# Substitutions in a minibinder against calpastatin

The binder covers a calpastatin surface made of loops and neighboring helices. One side presents tryptophan, tyrosine and isoleucine side chains, along with exposed loop backbone. The other presents a serine–proline loop and nearby leucine, lysine and isoleucine residues.

Target sequence: MKSHNLERYISAQKSVYQTALGELKSGKKQSHWMWYIFPQIQGLGYTEISKRYAIEDLEEAAEYLQHRMLGPRLILLSHVLLSLETNDAHKIFGSPDDLKLKSCMTLFSHVPGADPVFELVLKKFFNGLKDHITLKILNLQNQN

The binder has 63 residues arranged in three helices.

Starting sequence: DKELYKFALNIYADFGDQPKPAYKYLILKGFSKKKARRVLSVIEKNSRKFRKRFKALEKAIKQ

Modelled complex:
């Protein structure tokens, strides 16, 4: 496996992670960092930058969560979302970034042994509903 | 209208000048055909501005 693929997230987050954390604590995303902070499964975006920061499959999602920096960051940011008084992801992220959060939480909640925080975010902001496009992609990848 | 513009810009960020996949995505996410067509129309009308903006963003992010 190529663990150095995760370096693209480390590099991108170097300049944006603290900004993202601060904006989320304040309850409102104000700058552009969604792709690097709440990544989605490959197959949803078609631009070079959206593809670059897409998670290839559940194996890479598991490696992301096991990474000493990336995993703890995603879990921490998810807990920040749970601490906010609003249950409206649109107020925090706007559209369509609220839907990207749903896709991200769906993806990582399907990693075996994943922290329960991802499903709690889905429960809080999306009535526990998962992103069906993400589920379709994961099911297709699981077929042989 | 201002909110539609912001929405279209964010869809452009993921799909570029590829209206077919963008339309399919919007339908699968539960948007109406009318809303999806309006979003694609805004992208088409503003394609040059959107392209410039995302080239600048890519340069800033990549150091």
């Amino acid at each position: 496996m190529k663990s150095h693929n995760l370096e693209r997230y480390i590099s991108a987050q170097k300049s944006v992670y603290q900004t993202a954390l601060g904006e989320l604590k304040s309850g409102k995303k104000q700058s552009h960092w969604m792709w690097y902070i709440f990544p989605q499964i490959q197959g949803l975006g078609y631009t070079e930058i959206s593809k670059r920061y897409a998670i290839e499959d559940l194996e890479e999602a598991a490696e992301y969560l096991q990474h000493r920096m990336l995993g703890p960051r995603l879990i921490l940011l998810s807990h920040v979302l749970l601490s906010l008084e609003t249950n409206d992801a649109h107020k925090i992220f706007g559209s369509p970034d609220d839907l990207k959060l749903k896709s991200c939480m769906t993806l990582f909640s399907h990693v075996p042994g994943a922290d329960p925080v991802f499903e709690l975010v889905l429960k809080k902001f999306f009535n526990g509903l998962k992103d069906h496009i993400t589920l379709k992609i994961l099911n297709l990848q699981n077929q042989n | 209208d201002k909110e539609l513009y912001k929405f279209a810009l964010n869809i452009y960020a993921d799909f570029g000048d590829q209206p077919k996949p963008a339309y399919k995505y919007l339908i699968l996410k539960g948007f109406s055909k009318k809303k999806a067509r309006r979003v694609l129309s805004v992208i088409e009308k503003n394609s040059r501005k959107f392209r410039k903006r995302f080239k600048a963003l890519e340069k800033a992010i990549k150091q």

All structures and changes in binding described here are computed, not measured. Each variant is made from and ranked against the template, meaning the best design so far.

## F7K, D14N and L57T

Binder Phe7 rests on target Ser95 and Pro96, and binder Leu57 on target His32. Binder Asp14 hydrogen-bonds to target Trp35, forms a salt bridge with Lys100, and pairs its backbone with that of Tyr46 and Thr47.

After F7K, D14N and L57T, the binder shows a predicted loss in affinity, so the template stands. No reliable pose emerges. Lost packing and lost charge pairing are both plausible causes.

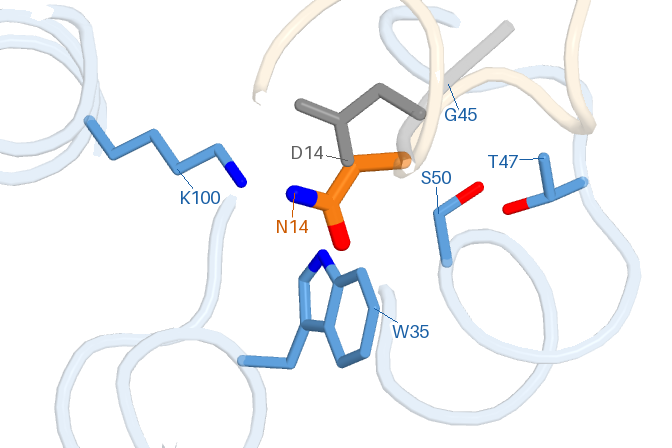
D14N overlaid on the template pose, with the old side chain gray, the new one orange, and target residues including Trp35, Thr47 and Lys100 blue. Only one of the repeated predictions is pictured each time, with dashes for its possible hydrogen bonds; the discussion ignores those that don't recur across predictions.

## F15N

Binder Phe15, in helix 1, lies against target Tyr46. With F15N, the binder is predicted to hold the target less firmly. Its placement is uncertain, but a small polar amide probably makes a poor substitute for ring-to-ring packing.

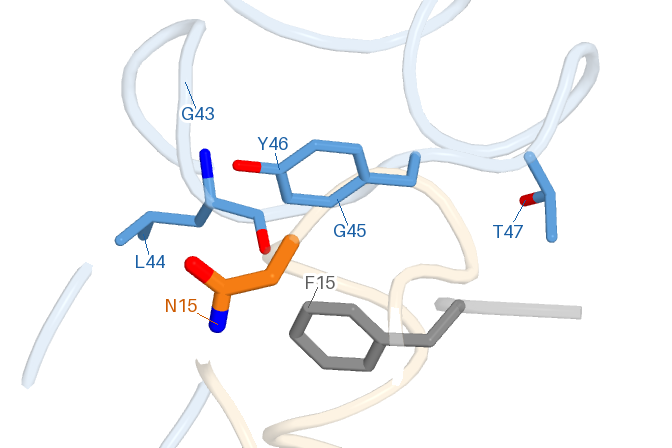
F15N overlaid on the template pose near target Tyr46 and Thr47.

## I61W

Binder Ile61, in helix 3, touches target Tyr36. I'd call I61W neutral for predicted binding, and it is not kept. The tryptophan reaches target Trp35 and Ile49 as well as Tyr36, so broader contact does not guarantee a better design.

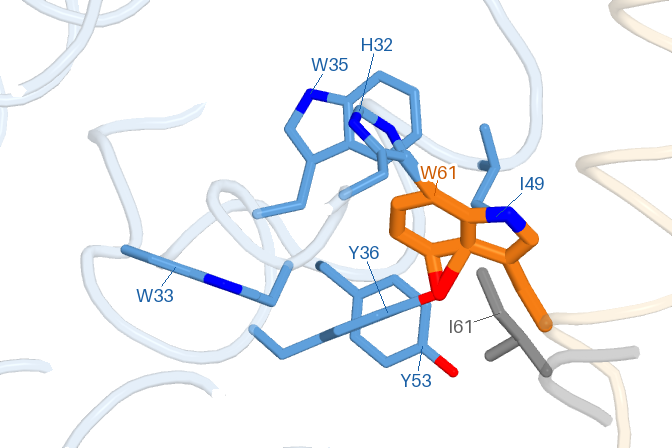
I61W beside target Trp35, Tyr36 and Ile49.

## F7L

Binder Phe7, in helix 1, covers target Ser95 and Pro96. After F7L, computed affinity falls below the template's. No dependable structure results, although leucine may miss the favorable stacking of an aromatic face on proline.

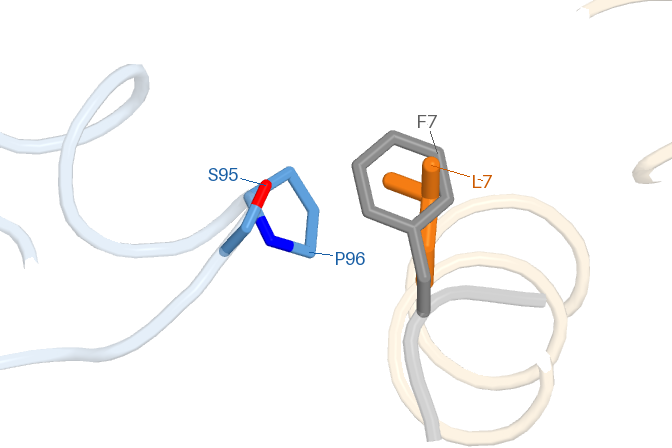
F7L overlaid on the template pose near target Ser95 and Pro96.

## E58I

Binder Glu58, in helix 3, leans on target Ile49. With E58I, the modelled hold is weaker. Isoleucine might seem a natural partner for that greasy side chain, and without a trustworthy pose the loss remains unexplained.

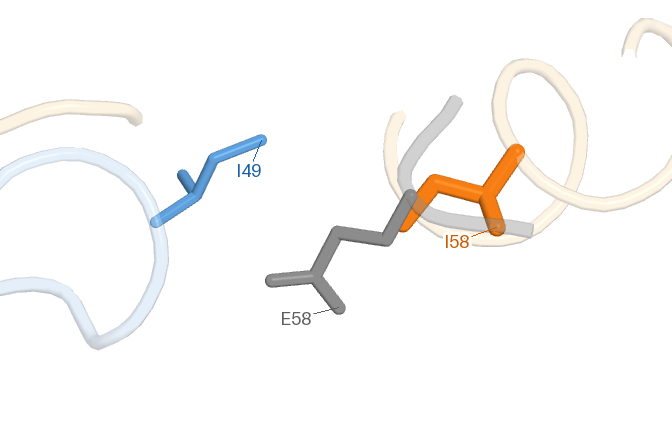
E58I overlaid on the template pose near target Ile49.

## Q18N, P21K and K29W

Binder Gln18, in a loop, and Pro21, in helix 2, both touch target Tyr46, and the glutamine hydrogen-bonds to its backbone. Binder Lys29, also in helix 2, lies on target Leu99 and Ile133 and forms a salt bridge with Asp131.

I'd call Q18N, P21K and K29W together a large winner for predicted binding, and this variant becomes the template. Binder Asn18 only grazes target Tyr46, while Lys21 maintains packing there. Binder Trp29 spans target Pro96, Leu99 and Ile133. Elsewhere, binder Tyr25 gains contact with target Tyr46 and a hydrogen bond to the Gly43 backbone, and binder Phe31 reaches target Ser95.

A broad indole plausibly suits the nonpolar patch well enough to outweigh the lost salt bridge, but the gain cannot be assigned to any one substitution.

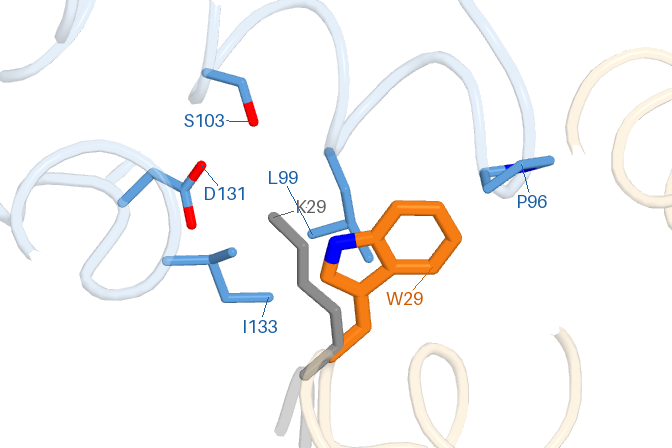
K29W among target Pro96, Leu99, Asp131 and Ile133.

## I11Y, L28F and E58Q

Binder Ile11 contacts target Pro96, and binder Leu28 contacts target Ile133. Binder Glu58 touches target Ile49, close to the like charge of target Glu48.

After I11Y, L28F and E58Q, predicted affinity drops sharply, and the binder cannot be placed with confidence. The larger rings may crowd the interface, outweighing any relief of charge repulsion.

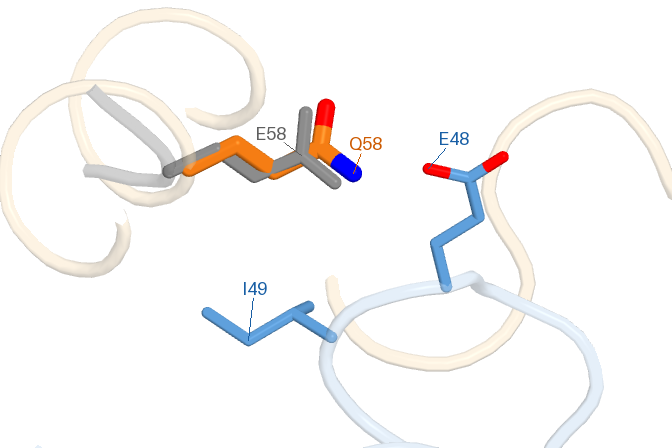
E58Q overlaid on the template pose near target Glu48 and Ile49.

## G16P

Binder Gly16, in the loop after helix 1, just brushes target Thr47. With G16P, the binder is expected to hold far less firmly. No convincing pose is available, but proline's ring may forbid a backbone shape that glycine allows.

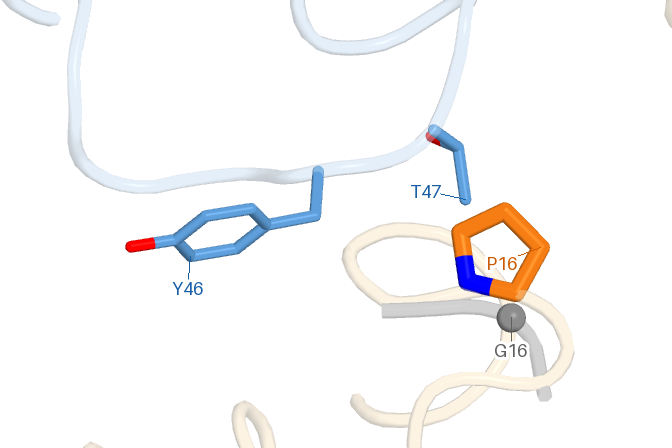
G16P overlaid on the template pose near target Tyr46 and Thr47.

## F31Y

Binder Phe31, in the loop after helix 2, sits against target Ser95 and Leu99. I'd call F31Y a predicted winner, and it joins the template. Tyrosine retains both contacts and adds a hydrogen bond to target Ser95. Its hydroxyl probably helps by finding a polar partner at no cost in packing.

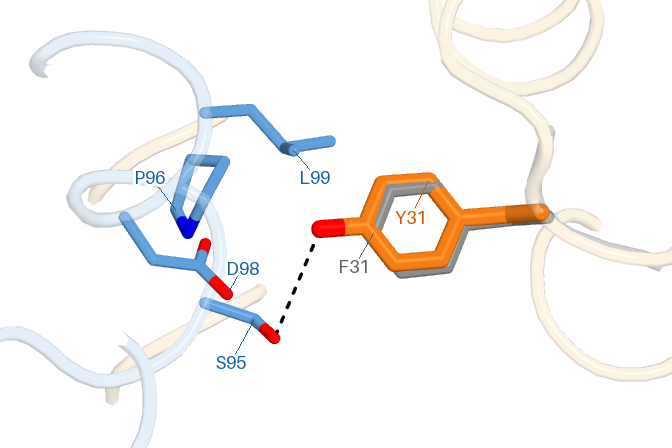
F31Y beside target Ser95 and Leu99.

## F7N

Binder Phe7 still covers target Ser95 and Pro96. After F7N, the binder shows a large loss in computed affinity. Asparagine retains only the Ser95 contact, suggesting that coverage of the proline matters.

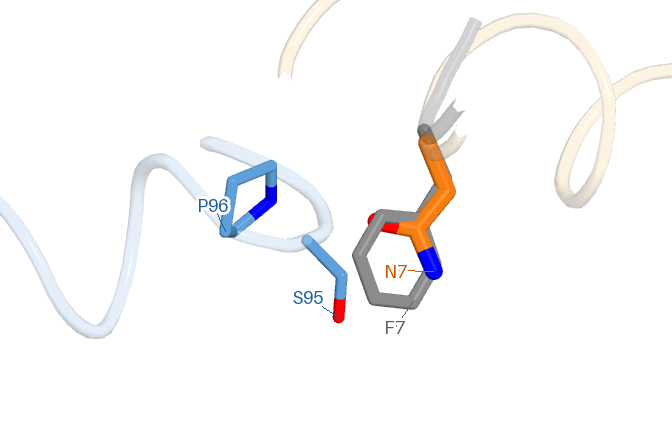
F7N beside target Ser95 and Pro96.

## A13V, D14W and F54T

Binder Ala13 touches target Trp35 and hydrogen-bonds through its backbone to Thr47. Binder Asp14 links target Trp35, Tyr46, Thr47 and Lys100, while binder Phe54 rests on target Thr47 and Ile49.

With A13V, D14W and F54T, the predicted hold is much weaker. Binder Val13 loses the packing on target Trp35, and binder Thr54 scarcely reaches the target. Binder Trp14 packs widely but gives up the salt bridge and the hydrogen bonds to target Trp35 and Thr47. Among other shifts, binder Tyr25 and Tyr31 lose their hydrogen bonds. Bulk seems a poor replacement for this polar network, though the substitutions are not tested separately.

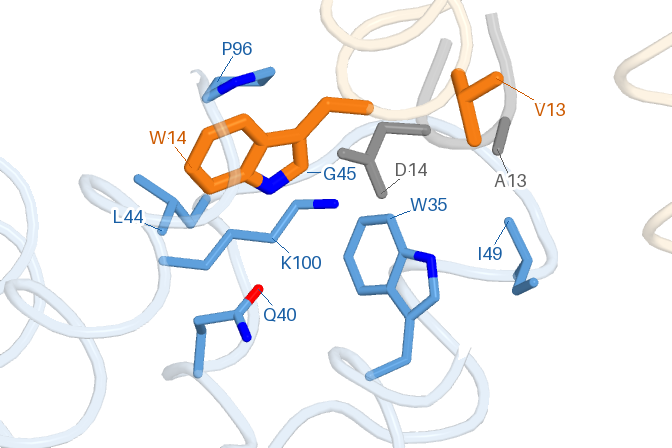
D14W and A13V among target Trp35, Leu44, Pro96 and Lys100.

## Y25D

Binder Tyr25, in helix 2, lies on target Leu44 and hydrogen-bonds to the Gly43 backbone. I'd call Y25D a heavy loser for predicted binding. Aspartate only skims target Leu44 and Tyr46, and is probably too short for either of tyrosine's jobs. A new hydrogen bond between binder Asn10 and target His32 does not compensate.

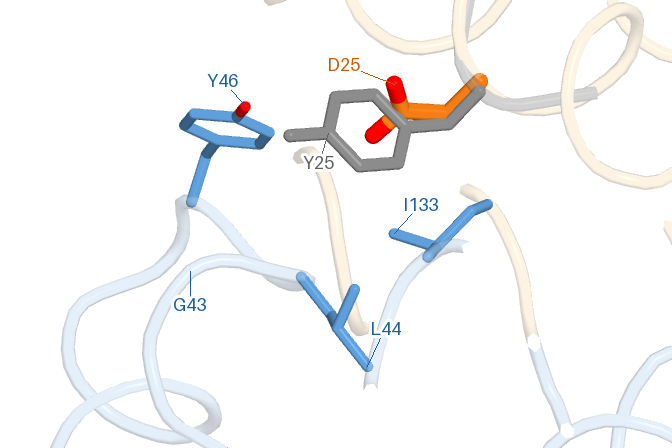
Y25D near target Gly43, Leu44 and Tyr46.

## Y12F, D14S and L28Q

Binder Tyr12 makes glancing contact with target Thr47, binder Asp14 holds its polar network, and binder Leu28 meets target Ile133. After Y12F, D14S and L28Q, expected affinity is far lower, with no credible pose. Serine cannot form the salt bridge to target Lys100 and glutamine is more polar than leucine, so either could contribute.

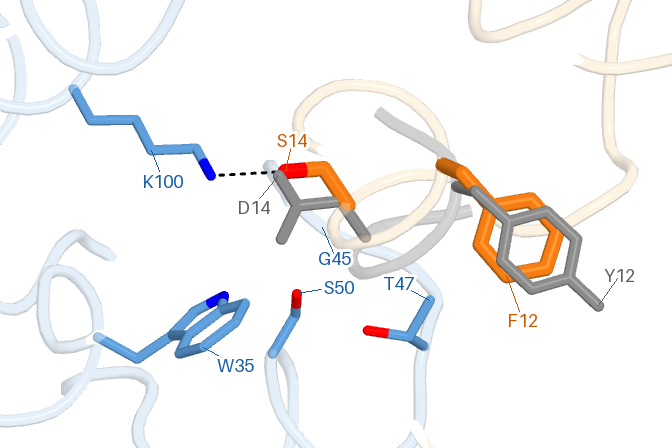
D14S and Y12F overlaid on the template pose near target Trp35, Thr47 and Lys100.

## D14I, Y25W and E58L

The side chain of binder Asp14 bonds to target Trp35 and Lys100, and that of binder Tyr25 to target Gly43. Binder Glu58 now hardly meets target Ile49. With D14I, Y25W and E58L, the modelled hold is far less firm. The pose is unresolved, but removing the Asp14 carboxylate and Tyr25 hydroxyl is a likely cost.

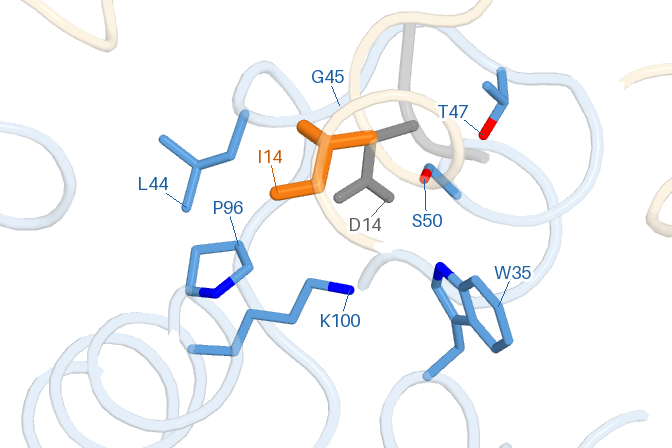
D14I overlaid with target residues including Trp35, Thr47 and Lys100.

## I61L

Binder Ile61 now contacts target Tyr36, Ile49 and Tyr53. I'd call I61L neutral for predicted binding, and isoleucine stays. Leucine keeps target Ile49 and trades the tyrosines for Arg52. Together with I61W, this suggests a position tolerant of different hydrophobic shapes.

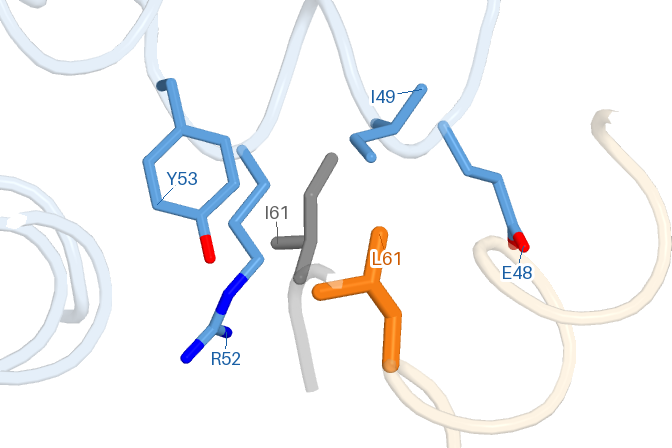
I61L near target Ile49, Arg52 and Tyr53, with the template overlaid on the variant's pose.

## F7L on the current template

Binder Phe7 rests on target Ser95 and Pro96, now in a binder carrying Trp29 and Tyr31. After F7L, predicted affinity falls steeply. Leucine touches both target residues, so the contacts alone do not explain the loss. A flat aromatic face may fit proline better than a branched chain does.

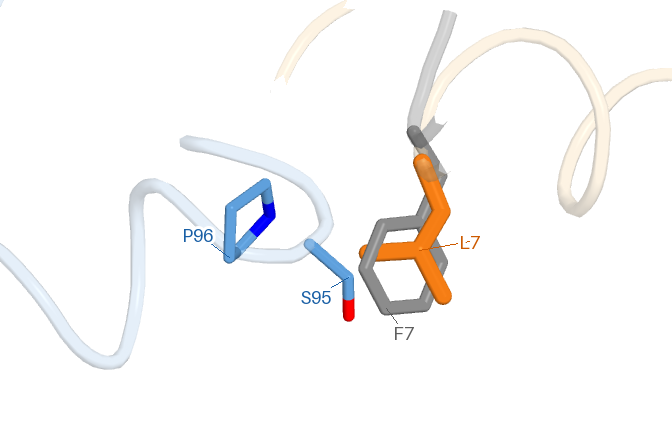
F7L beside target Ser95 and Pro96.

## F54I

Binder Phe54, in helix 3, lies against target Thr47 and Ile49. With F54I, the binder is predicted to hold about as firmly, and the template is unchanged. Isoleucine makes no lasting target contact, and binder Glu58 comes near the like-charged target Glu48. The ring's packing apparently contributes little.

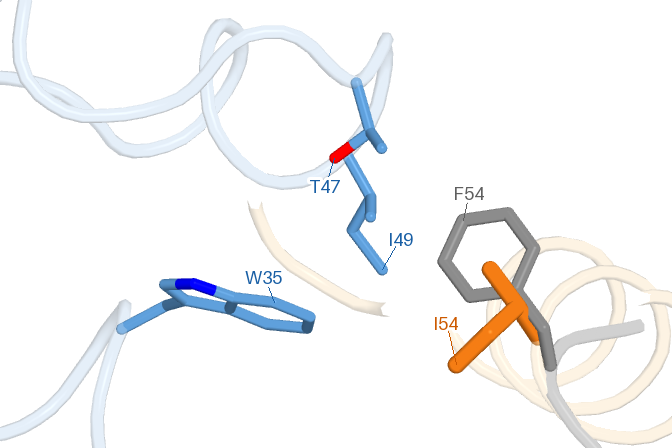
F54I near target Trp35, Thr47 and Ile49.

## L9Y

Binder Leu9, in helix 1, has no consistent contact with the target. I'd call L9Y a winner for predicted binding, and it is kept. Tyrosine reaches target His32, probably extending the interface through ring-to-ring packing.

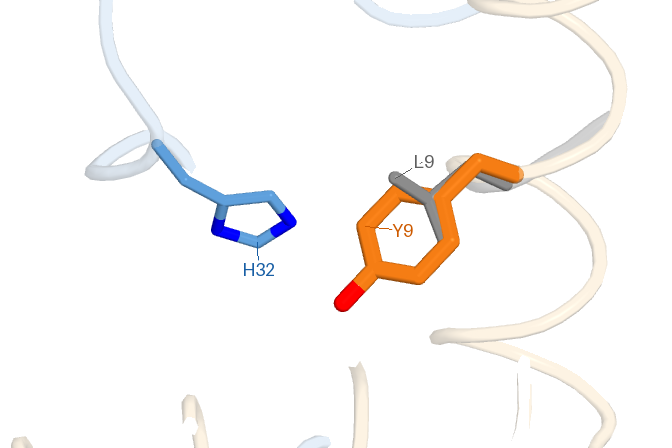
L9Y beside target His32.

## The highest-ranked design

The best design carries L9Y, Q18N, P21K, K29W and F31Y. Its predicted binding is far better than that of the start, and its interface is modelled with confidence.

Final sequence: DKELYKFAYNIYADFGDNPKKAYKYLILWGYSKKKARRVLSVIEKNSRKFRKRFKALEKAIKQ

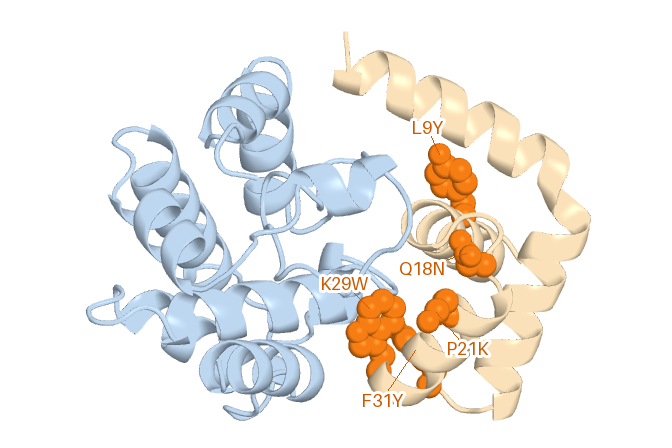
The whole final complex, with the target pale blue, the binder pale orange, and side chains that differ from the start as orange spheres.

## What this target wants from a binder

On binder helix 1, the predictions favor aromatic rings: Phe7 over target Ser95 and Pro96, Phe15 against target Tyr46, and Tyr9 against target His32. They also favor keeping binder Asp14, whose carboxylate engages target Trp35 and Lys100. Every variant replacing it ranks lower, although each carries other substitutions too.

On helix 2 and the following loop, they favor tyrosines that both pack and hydrogen-bond: binder Tyr25 at target Gly43 and Leu44, and binder Tyr31 at target Ser95 and Leu99. Binder Trp29, over target Pro96, Leu99 and Ile133, is favored in combination with binder Asn18 and Lys21.

Helix 3 appears more forgiving, accepting other hydrophobic residues at positions 54 and 61 without gain, though not isoleucine at 58. The predictions argue against proline at binder position 16, leucine at 7, small polar side chains at 7, 15 or 25, and trading well-placed polar bonds for bulk.